Variants of a minibinder against O-acetylhomoserine sulfhydrylase

The target is a protein annotated as O-acetylhomoserine sulfhydrylase or O-succinylhomoserine sulfhydrylase, possibly a single domain of it. The site spans loops and helices, mixing charged and polar side chains with hydrophobic ones.

Target sequence: MTNSDDEIRDILLSTRRIAVVGASDRPSRPSFGVAAFLRERGYAVTPVNPGIAGLSLHGATVAANLDVAAPLDMVDVFRRSSEAGAAVDEAIRLGARSVWLQLGMVDGAAGERARAAGLRFVQDRCPVIEWRRLGLPARIGAA

Starting binder, 64 residues: MSRNERIEALELRAYARLFEIVAEDYDSPEARAARELIRAIYDAWDDPDISLDELDRRYREILE

Folding the sequences together gives this model.
Amino acid sequence: MTNSDDEIRDILLSTRRIAVVGASDRPSRPSFGVAAFLRERGYAVTPVNPGIAGLSLHGATVAANLDVAAPLDMVDVFRRSSEAGAAVDEAIRLGARSVWLQLGMVDGAAGERARAAGLRFVQDRCPVIEWRRLGLPARIGAA
Amino acid sequence: MSRNERIEALELRAYARLFEIVAEDYDSPEARAARELIRAIYDAWDDPDISLDELDRRYREILE
């Protein structure tokens, strides 16, 4: 893969503010559980979903779009495949530090655009799995 | 059960199974197949031509 364990570790441990694009208020959706996990680890999570904007979710108000969620460290994407590239391009425009495409999502061309713009890019991974796999601390900043 | 409810149920089952497989061996043939299946399920939210019966069949063939 293009990301080393040290890079993944550095991205996760240096991040503080995360926008979760494709967030859901339905507990059965993967984005719900992953957003809750990130909140529990100490990240400032802003859920982004125009369809439920204004609801309280994971201790934050759901934003209608990424502009409302800025400033950002990471954009974590749970969108359908056809929309992943657009979410990456918005992250670039808004000056995010990294973009993370969820497990099963791959867009190599969007990743090339992100890296060319100076962002770090992860795809086809889940932070919950990486946390366990890399032995990361119970909360960010605790180590 | 509506199409969206079926997609959600498939997504939940496939993600749970994928999580287990990837956690044991990120690059196994099973892990790669599971990730491809979850991607197809994500696509089904926006593509009504993707057959949910076919996704169910792939789930059983690949992950059971």

The binder meets the site with two helices and the loop between them. Each mutant is compared with the parent, meaning the best design so far. All structures and outcomes come from computer predictions, not measurements.

Q: Is R39E predicted to be good or bad for binding?

A: Bad. In helix 2, binder R39 lies against target V106 and hydrogen-bonds to its backbone. With glutamate there, the binder cannot be placed reliably, so no new contacts are available to explain the loss.

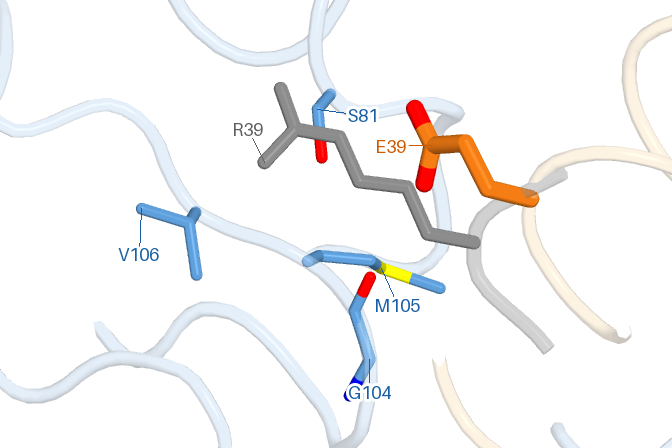
R39E near target S81, G104, M105 and V106, with the old side chain gray, the new one orange and target residues blue. These views use one predicted model apiece and draw its polar contacts as dashes; the description keeps to bonds found in a majority of the models.

Q: Could you say whether I38W is a favorable change?

A: It is predicted to be neutral. Binder I38, in helix 2, only grazes target L103 and G104. Tryptophan reaches target P30, and binder Y26 and Y42 gain hydrogen bonds, yet the added contacts bring no net benefit.

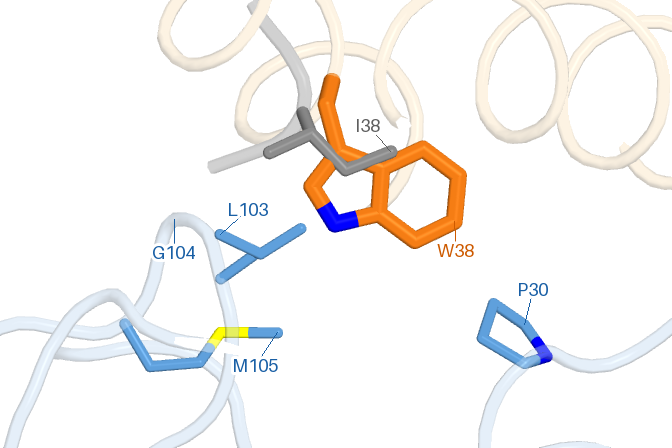
I38W with target P30, L103, G104 and M105.

Q: If the L12E mutant were built, would it be expected to beat the parent?

A: Most likely yes, by a wide margin. In helix 1, binder L12 just brushes target S28. Glutamate forms salt bridges with target R26 and R29 and a hydrogen bond to S28, so a negative charge appears well matched to this basic loop. The mutant becomes the parent.

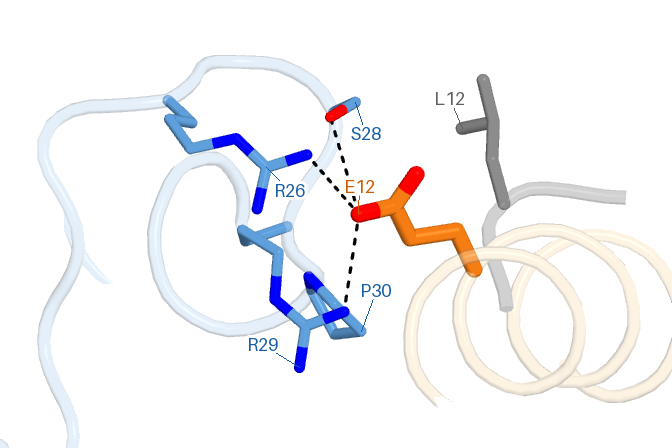
L12E with target R26, S28, R29 and P30.

Q: Should I prioritize F19V when choosing binders to make?

A: No, predicted binding falls. Binder F19, in helix 1, covers target C126, V128 and I129, whereas valine reaches only I129. It is probably too short to span this hydrophobic patch.

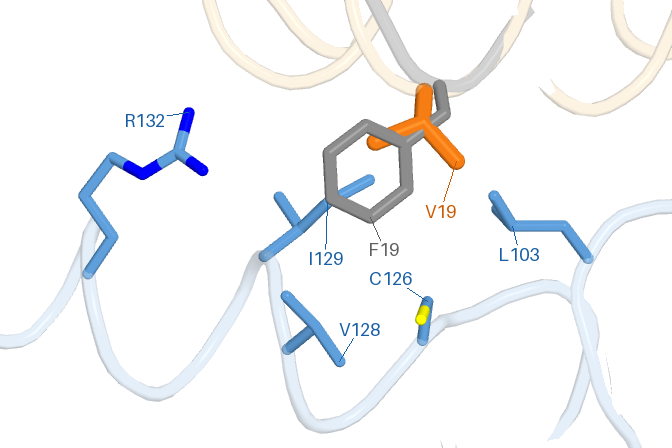
F19V with target L103, C126, V128, I129 and R132.

Q: After E11W, does predicted binding go down?

A: Yes, it goes down. Binder E11, in helix 1, forms a salt bridge with target R29. Tryptophan instead rests on target R29 and P30, while binder Y15 gains a hydrogen bond and Y42 loses one. The bulky ring may fit too awkwardly to repay the lost charge pair.

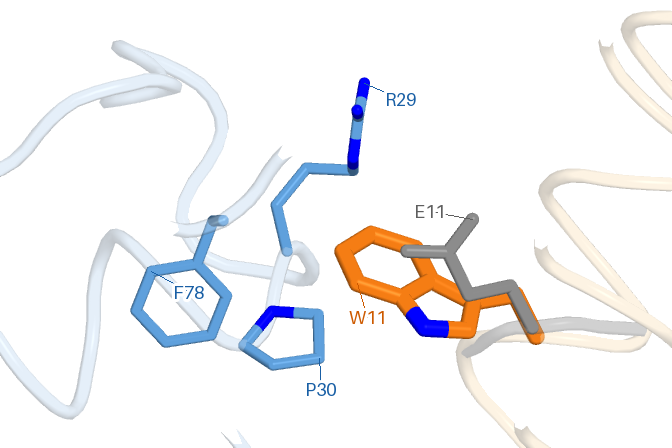
E11W with target R29, P30 and F78.

Q: Does R39A make this a better binder in the model?

A: No, it is about the same. Arginine's contact with target V106 gives way to alanine's with G104, and binder Y42 loses a hydrogen bond to the backbone of target L103. The long, positive side chain seems dispensable.

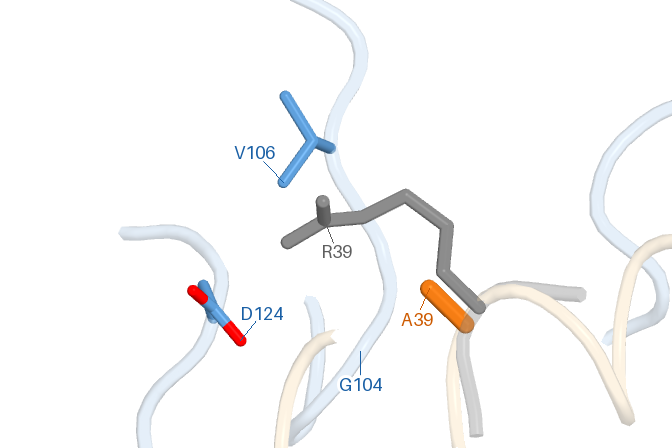
R39A with target G104, V106 and D124.

Q: Good or bad for predicted binding: I38L?

A: Good. Leucine settles against target L103, which isoleucine hardly reaches. Binder R35 also gains contact with that residue, although binder L18 and Y42 lose contacts there. Both side chains are similarly hydrophobic, so leucine's shape or its greater preference for helices may be responsible. I38L joins L12E in the parent.

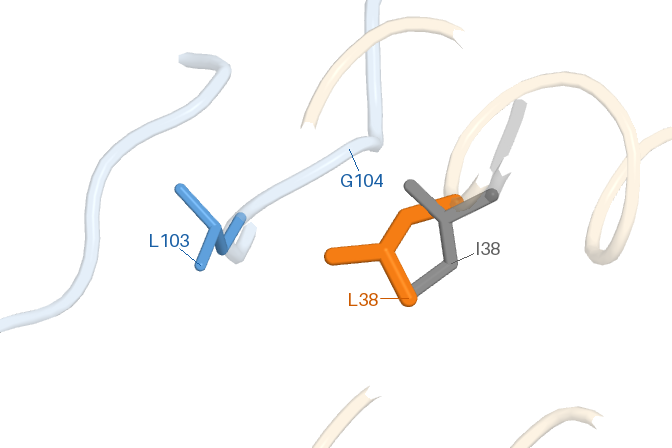
I38L with target L103 and G104.

Q: Would L38P count as a favorable change?

A: No, it is predicted to be strongly unfavorable. Proline still touches target L103, but on the other helix binder E12 loses its links to target R26 and S28. Lacking a backbone amide hydrogen, proline probably distorts helix 2 and shifts how the whole binder sits.

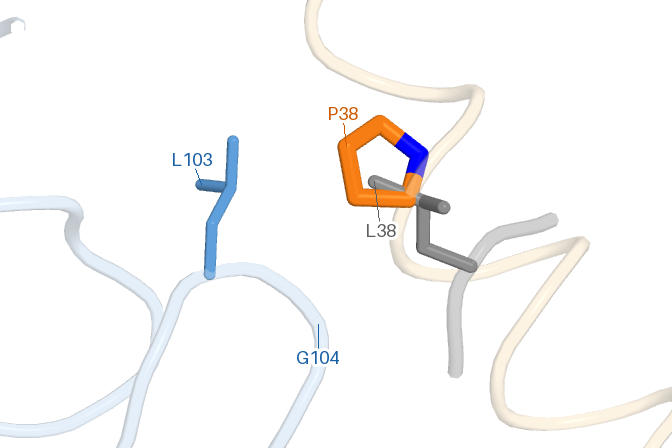
L38P with target L103 and G104.

Q: Assuming E11Y were made, would it outdo the parent?

A: Probably not, as the two are predicted to be even. Tyrosine gives up the salt bridge to target R29 and lies against R29 and P30, while binder Y42 and D46 gain packing. Unlike tryptophan, this smaller ring seems a fair trade for the charge pair.

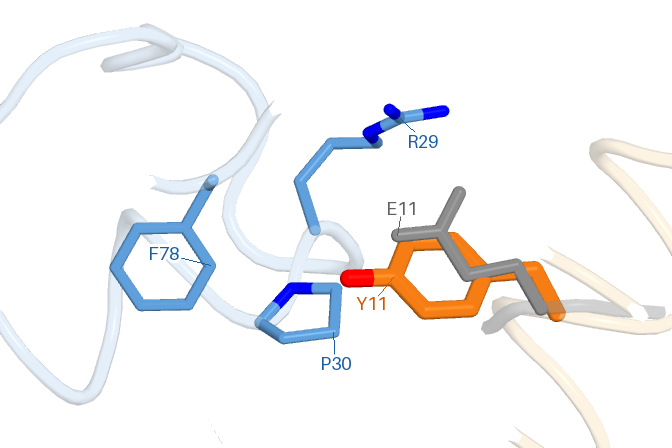
E11Y with target R29, P30 and F78.

Q: Does E12Y deserve priority among binders to make?

A: No, modelled binding falls. Tyrosine stays in contact with target S28 but loses glutamate's hydrogen bond to it and both salt bridges, to R26 and R29. Like leucine, it offers no negative charge to a loop that appears to reward one.

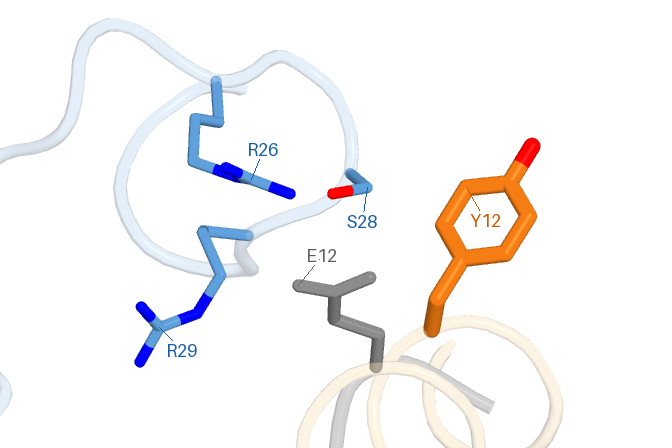
E12Y with target R26, S28 and R29.

Q: With D46P, is binding expected to drop?

A: Yes, it is. Binder D46, in helix 2, hydrogen-bonds to the side chain and backbone of target S82. Proline makes neither bond and merely skims target R80, and binder E12 loses its hydrogen bond to target S28. Lost polar contacts and backbone strain could both contribute.

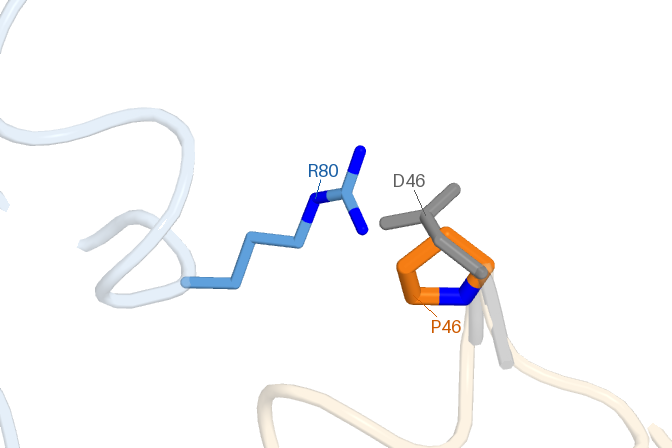
D46P with target R80, the old binder laid onto the new pose.

Q: Does R39I improve the binder?

A: No, it is predicted to be no different. Isoleucine keeps arginine's contact with target V106 and adds G104. Two uncharged replacements are now tolerated, which suggests that glutamate's trouble in the starting design comes from its negative charge.

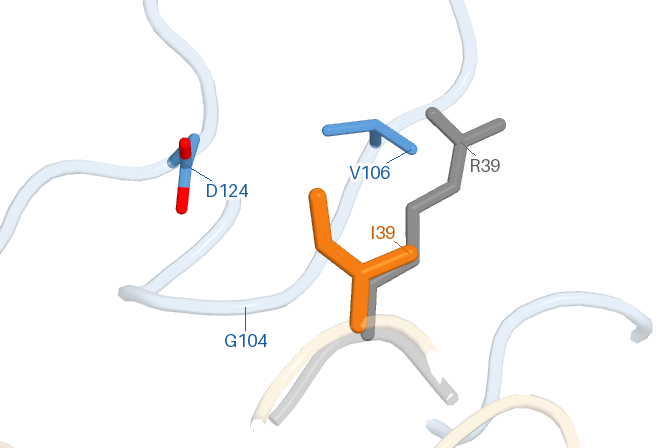
R39I with target G104, V106 and D124.

Q: Is Y15A good or bad for computed binding?

A: Bad. From helix 1, binder Y15 spans target P30 and L103, while alanine keeps only P30. Binder F19 picks up both residues but lets go of target V128, as though moving to fill the space left by the ring.

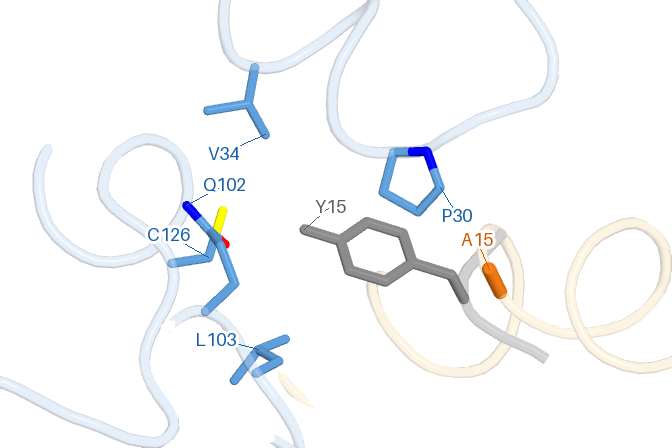
Y15A with target P30, V34, Q102, L103 and C126.

Q: Could you tell me whether L18A is favorable?

A: Yes, it is predicted to be. In this parent, binder L18 in helix 1 has no consistent target contact, and alanine only brushes target L103. Elsewhere, binder Y26 and Y42 gain hydrogen bonds to target D124 and Q102 respectively, and binder L38 reaches target G104. The benefit looks indirect, perhaps because a smaller side chain lets its neighbors settle. The parent now carries L12E+L18A+I38L.

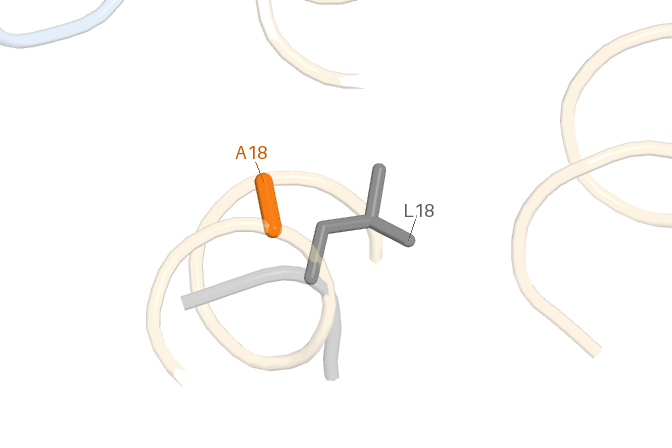
L18A, with no target residue near enough to be drawn.

Q: If built, would the F19M mutant beat the parent?

A: Probably not, since they are even in the prediction. Methionine covers target C126, V128 and I129 just as phenylalanine does. Set beside valine, this suggests that hydrophobic reach matters more than an aromatic ring.

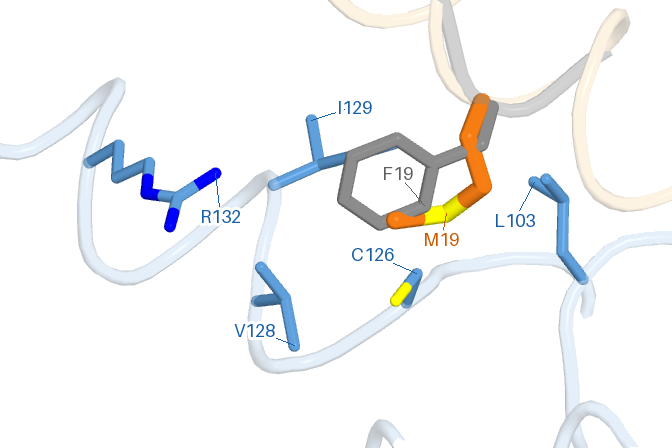
F19M with target L103, C126, V128, I129 and R132.

Q: Should Y42W be a priority to make?

A: No, computed binding falls. Binder Y42, in helix 2, hydrogen-bonds to target Q102 and the backbone of L103, and its own backbone bonds to that of target S81. Tryptophan spreads over target F78, R79, R80, G104 and M105 but makes none of those bonds. Broader packing apparently cannot replace them.

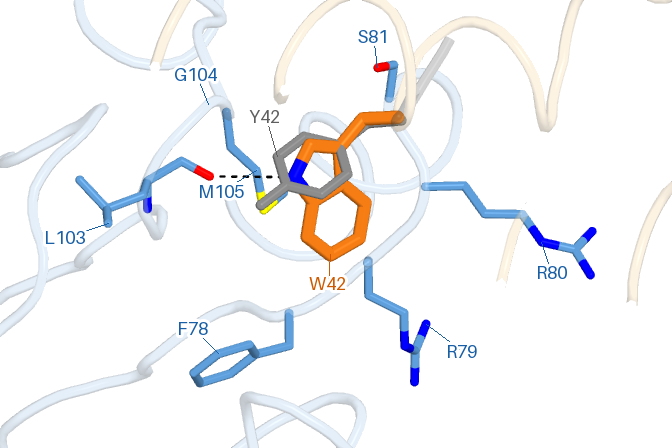
Y42W with target F78, R79, R80, S81, L103, G104 and M105.

Q: After E8Y, does modelled binding go down?

A: No, it stays level. Binder E8, in helix 1, forms a salt bridge with target R26 and also contacts R29. Tyrosine lies against both arginines and hydrogen-bonds to them, which seems to offset the missing charge.

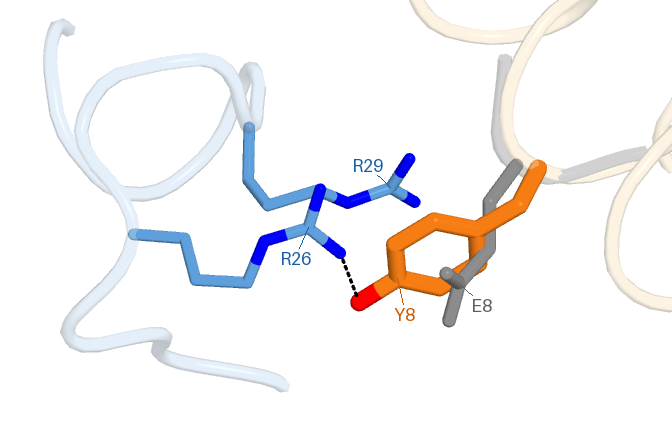
E8Y with target R26 and R29.

Q: Does R35H make for a better binder?

A: No, it is predicted to make a worse one. In helix 2, histidine still touches target L103 and D124, but arginine's salt bridge to D124 becomes a hydrogen bond. Binder Y26 also loses its hydrogen bonds to that aspartate, and binder Y42 its backbone bond to target S81. Arginine's charge and length probably steady this region.

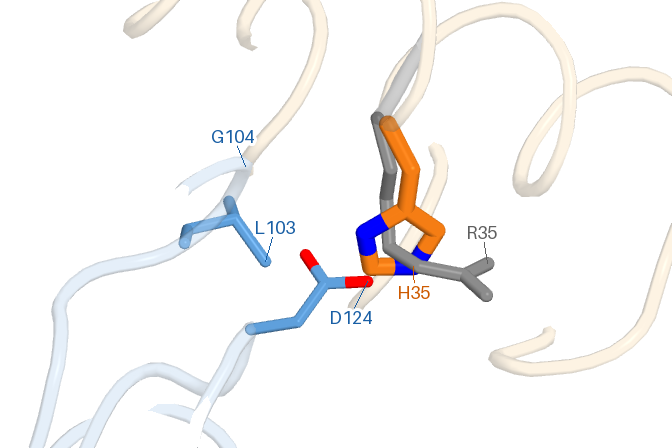
R35H with target L103, G104 and D124.

Q: Good or bad for predicted binding: L38H?

A: Very bad. Histidine keeps leucine's contact with target L103 but not G104, and binder E12 loses its salt bridge to target R26 and its hydrogen bond to S28. Since tryptophan is tolerated here in the starting design, polarity is a likelier cause than size alone.

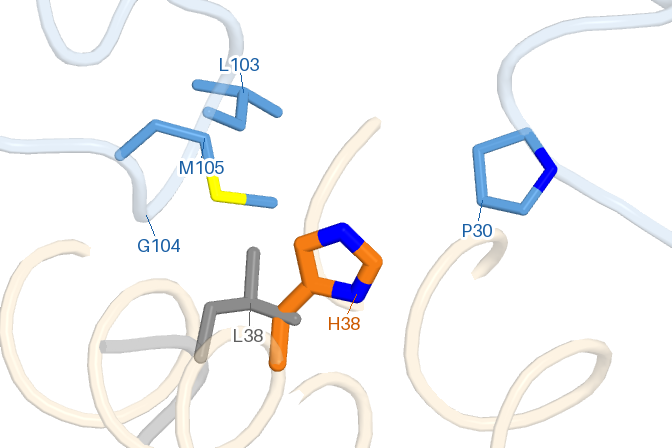
L38H with target P30, L103, G104 and M105.

The best design overall carries L12E+L18A+I38L. It is predicted to bind far better than the start, and its interface is modelled with confidence.

Final sequence: MSRNERIEALEERAYARAFEIVAEDYDSPEARAARELLRAIYDAWDDPDISLDELDRRYREILE

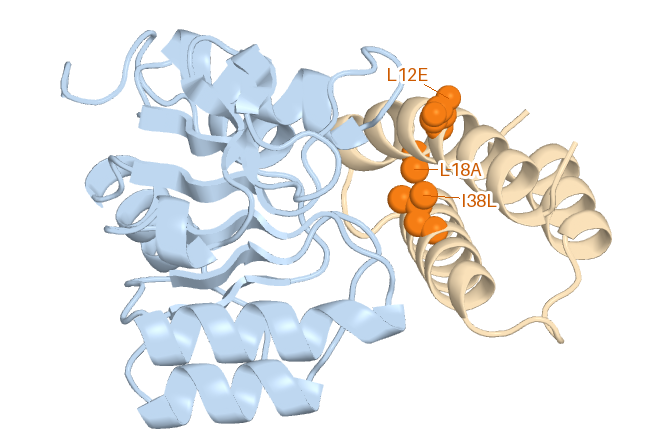
The final complex, with the target pale blue, the binder pale orange and the side chains that differ from the start as orange spheres.

Against this target, the predictions favor a hydrophobic center flanked by matched charges and hydrogen bonds. At the center, they favor binder Y15 across target P30 and L103, phenylalanine or methionine at binder position 19 over target C126, V128 and I129, and leucine at binder position 38 against target L103 and G104. Alanine does better than leucine at binder position 18, apparently by making room.

Around that center, they favor glutamate at binder position 12 for target R26, S28 and R29, and binder R35 for target D124. Binder Y42 supplies hydrogen bonds to target S81, Q102 and L103, and binder D46 pairs with target R80 and S82. Binder positions 8 and 11 are more forgiving and accept tyrosine, while position 39 accepts alanine or isoleucine.

In the binder, the predictions argue most strongly against proline or histidine at position 38. They also disfavor shrinking the side chains at 15 and 19, removing the charge at 12 or 35, tryptophan at 11 or 42, glutamate at 39 and proline at 46.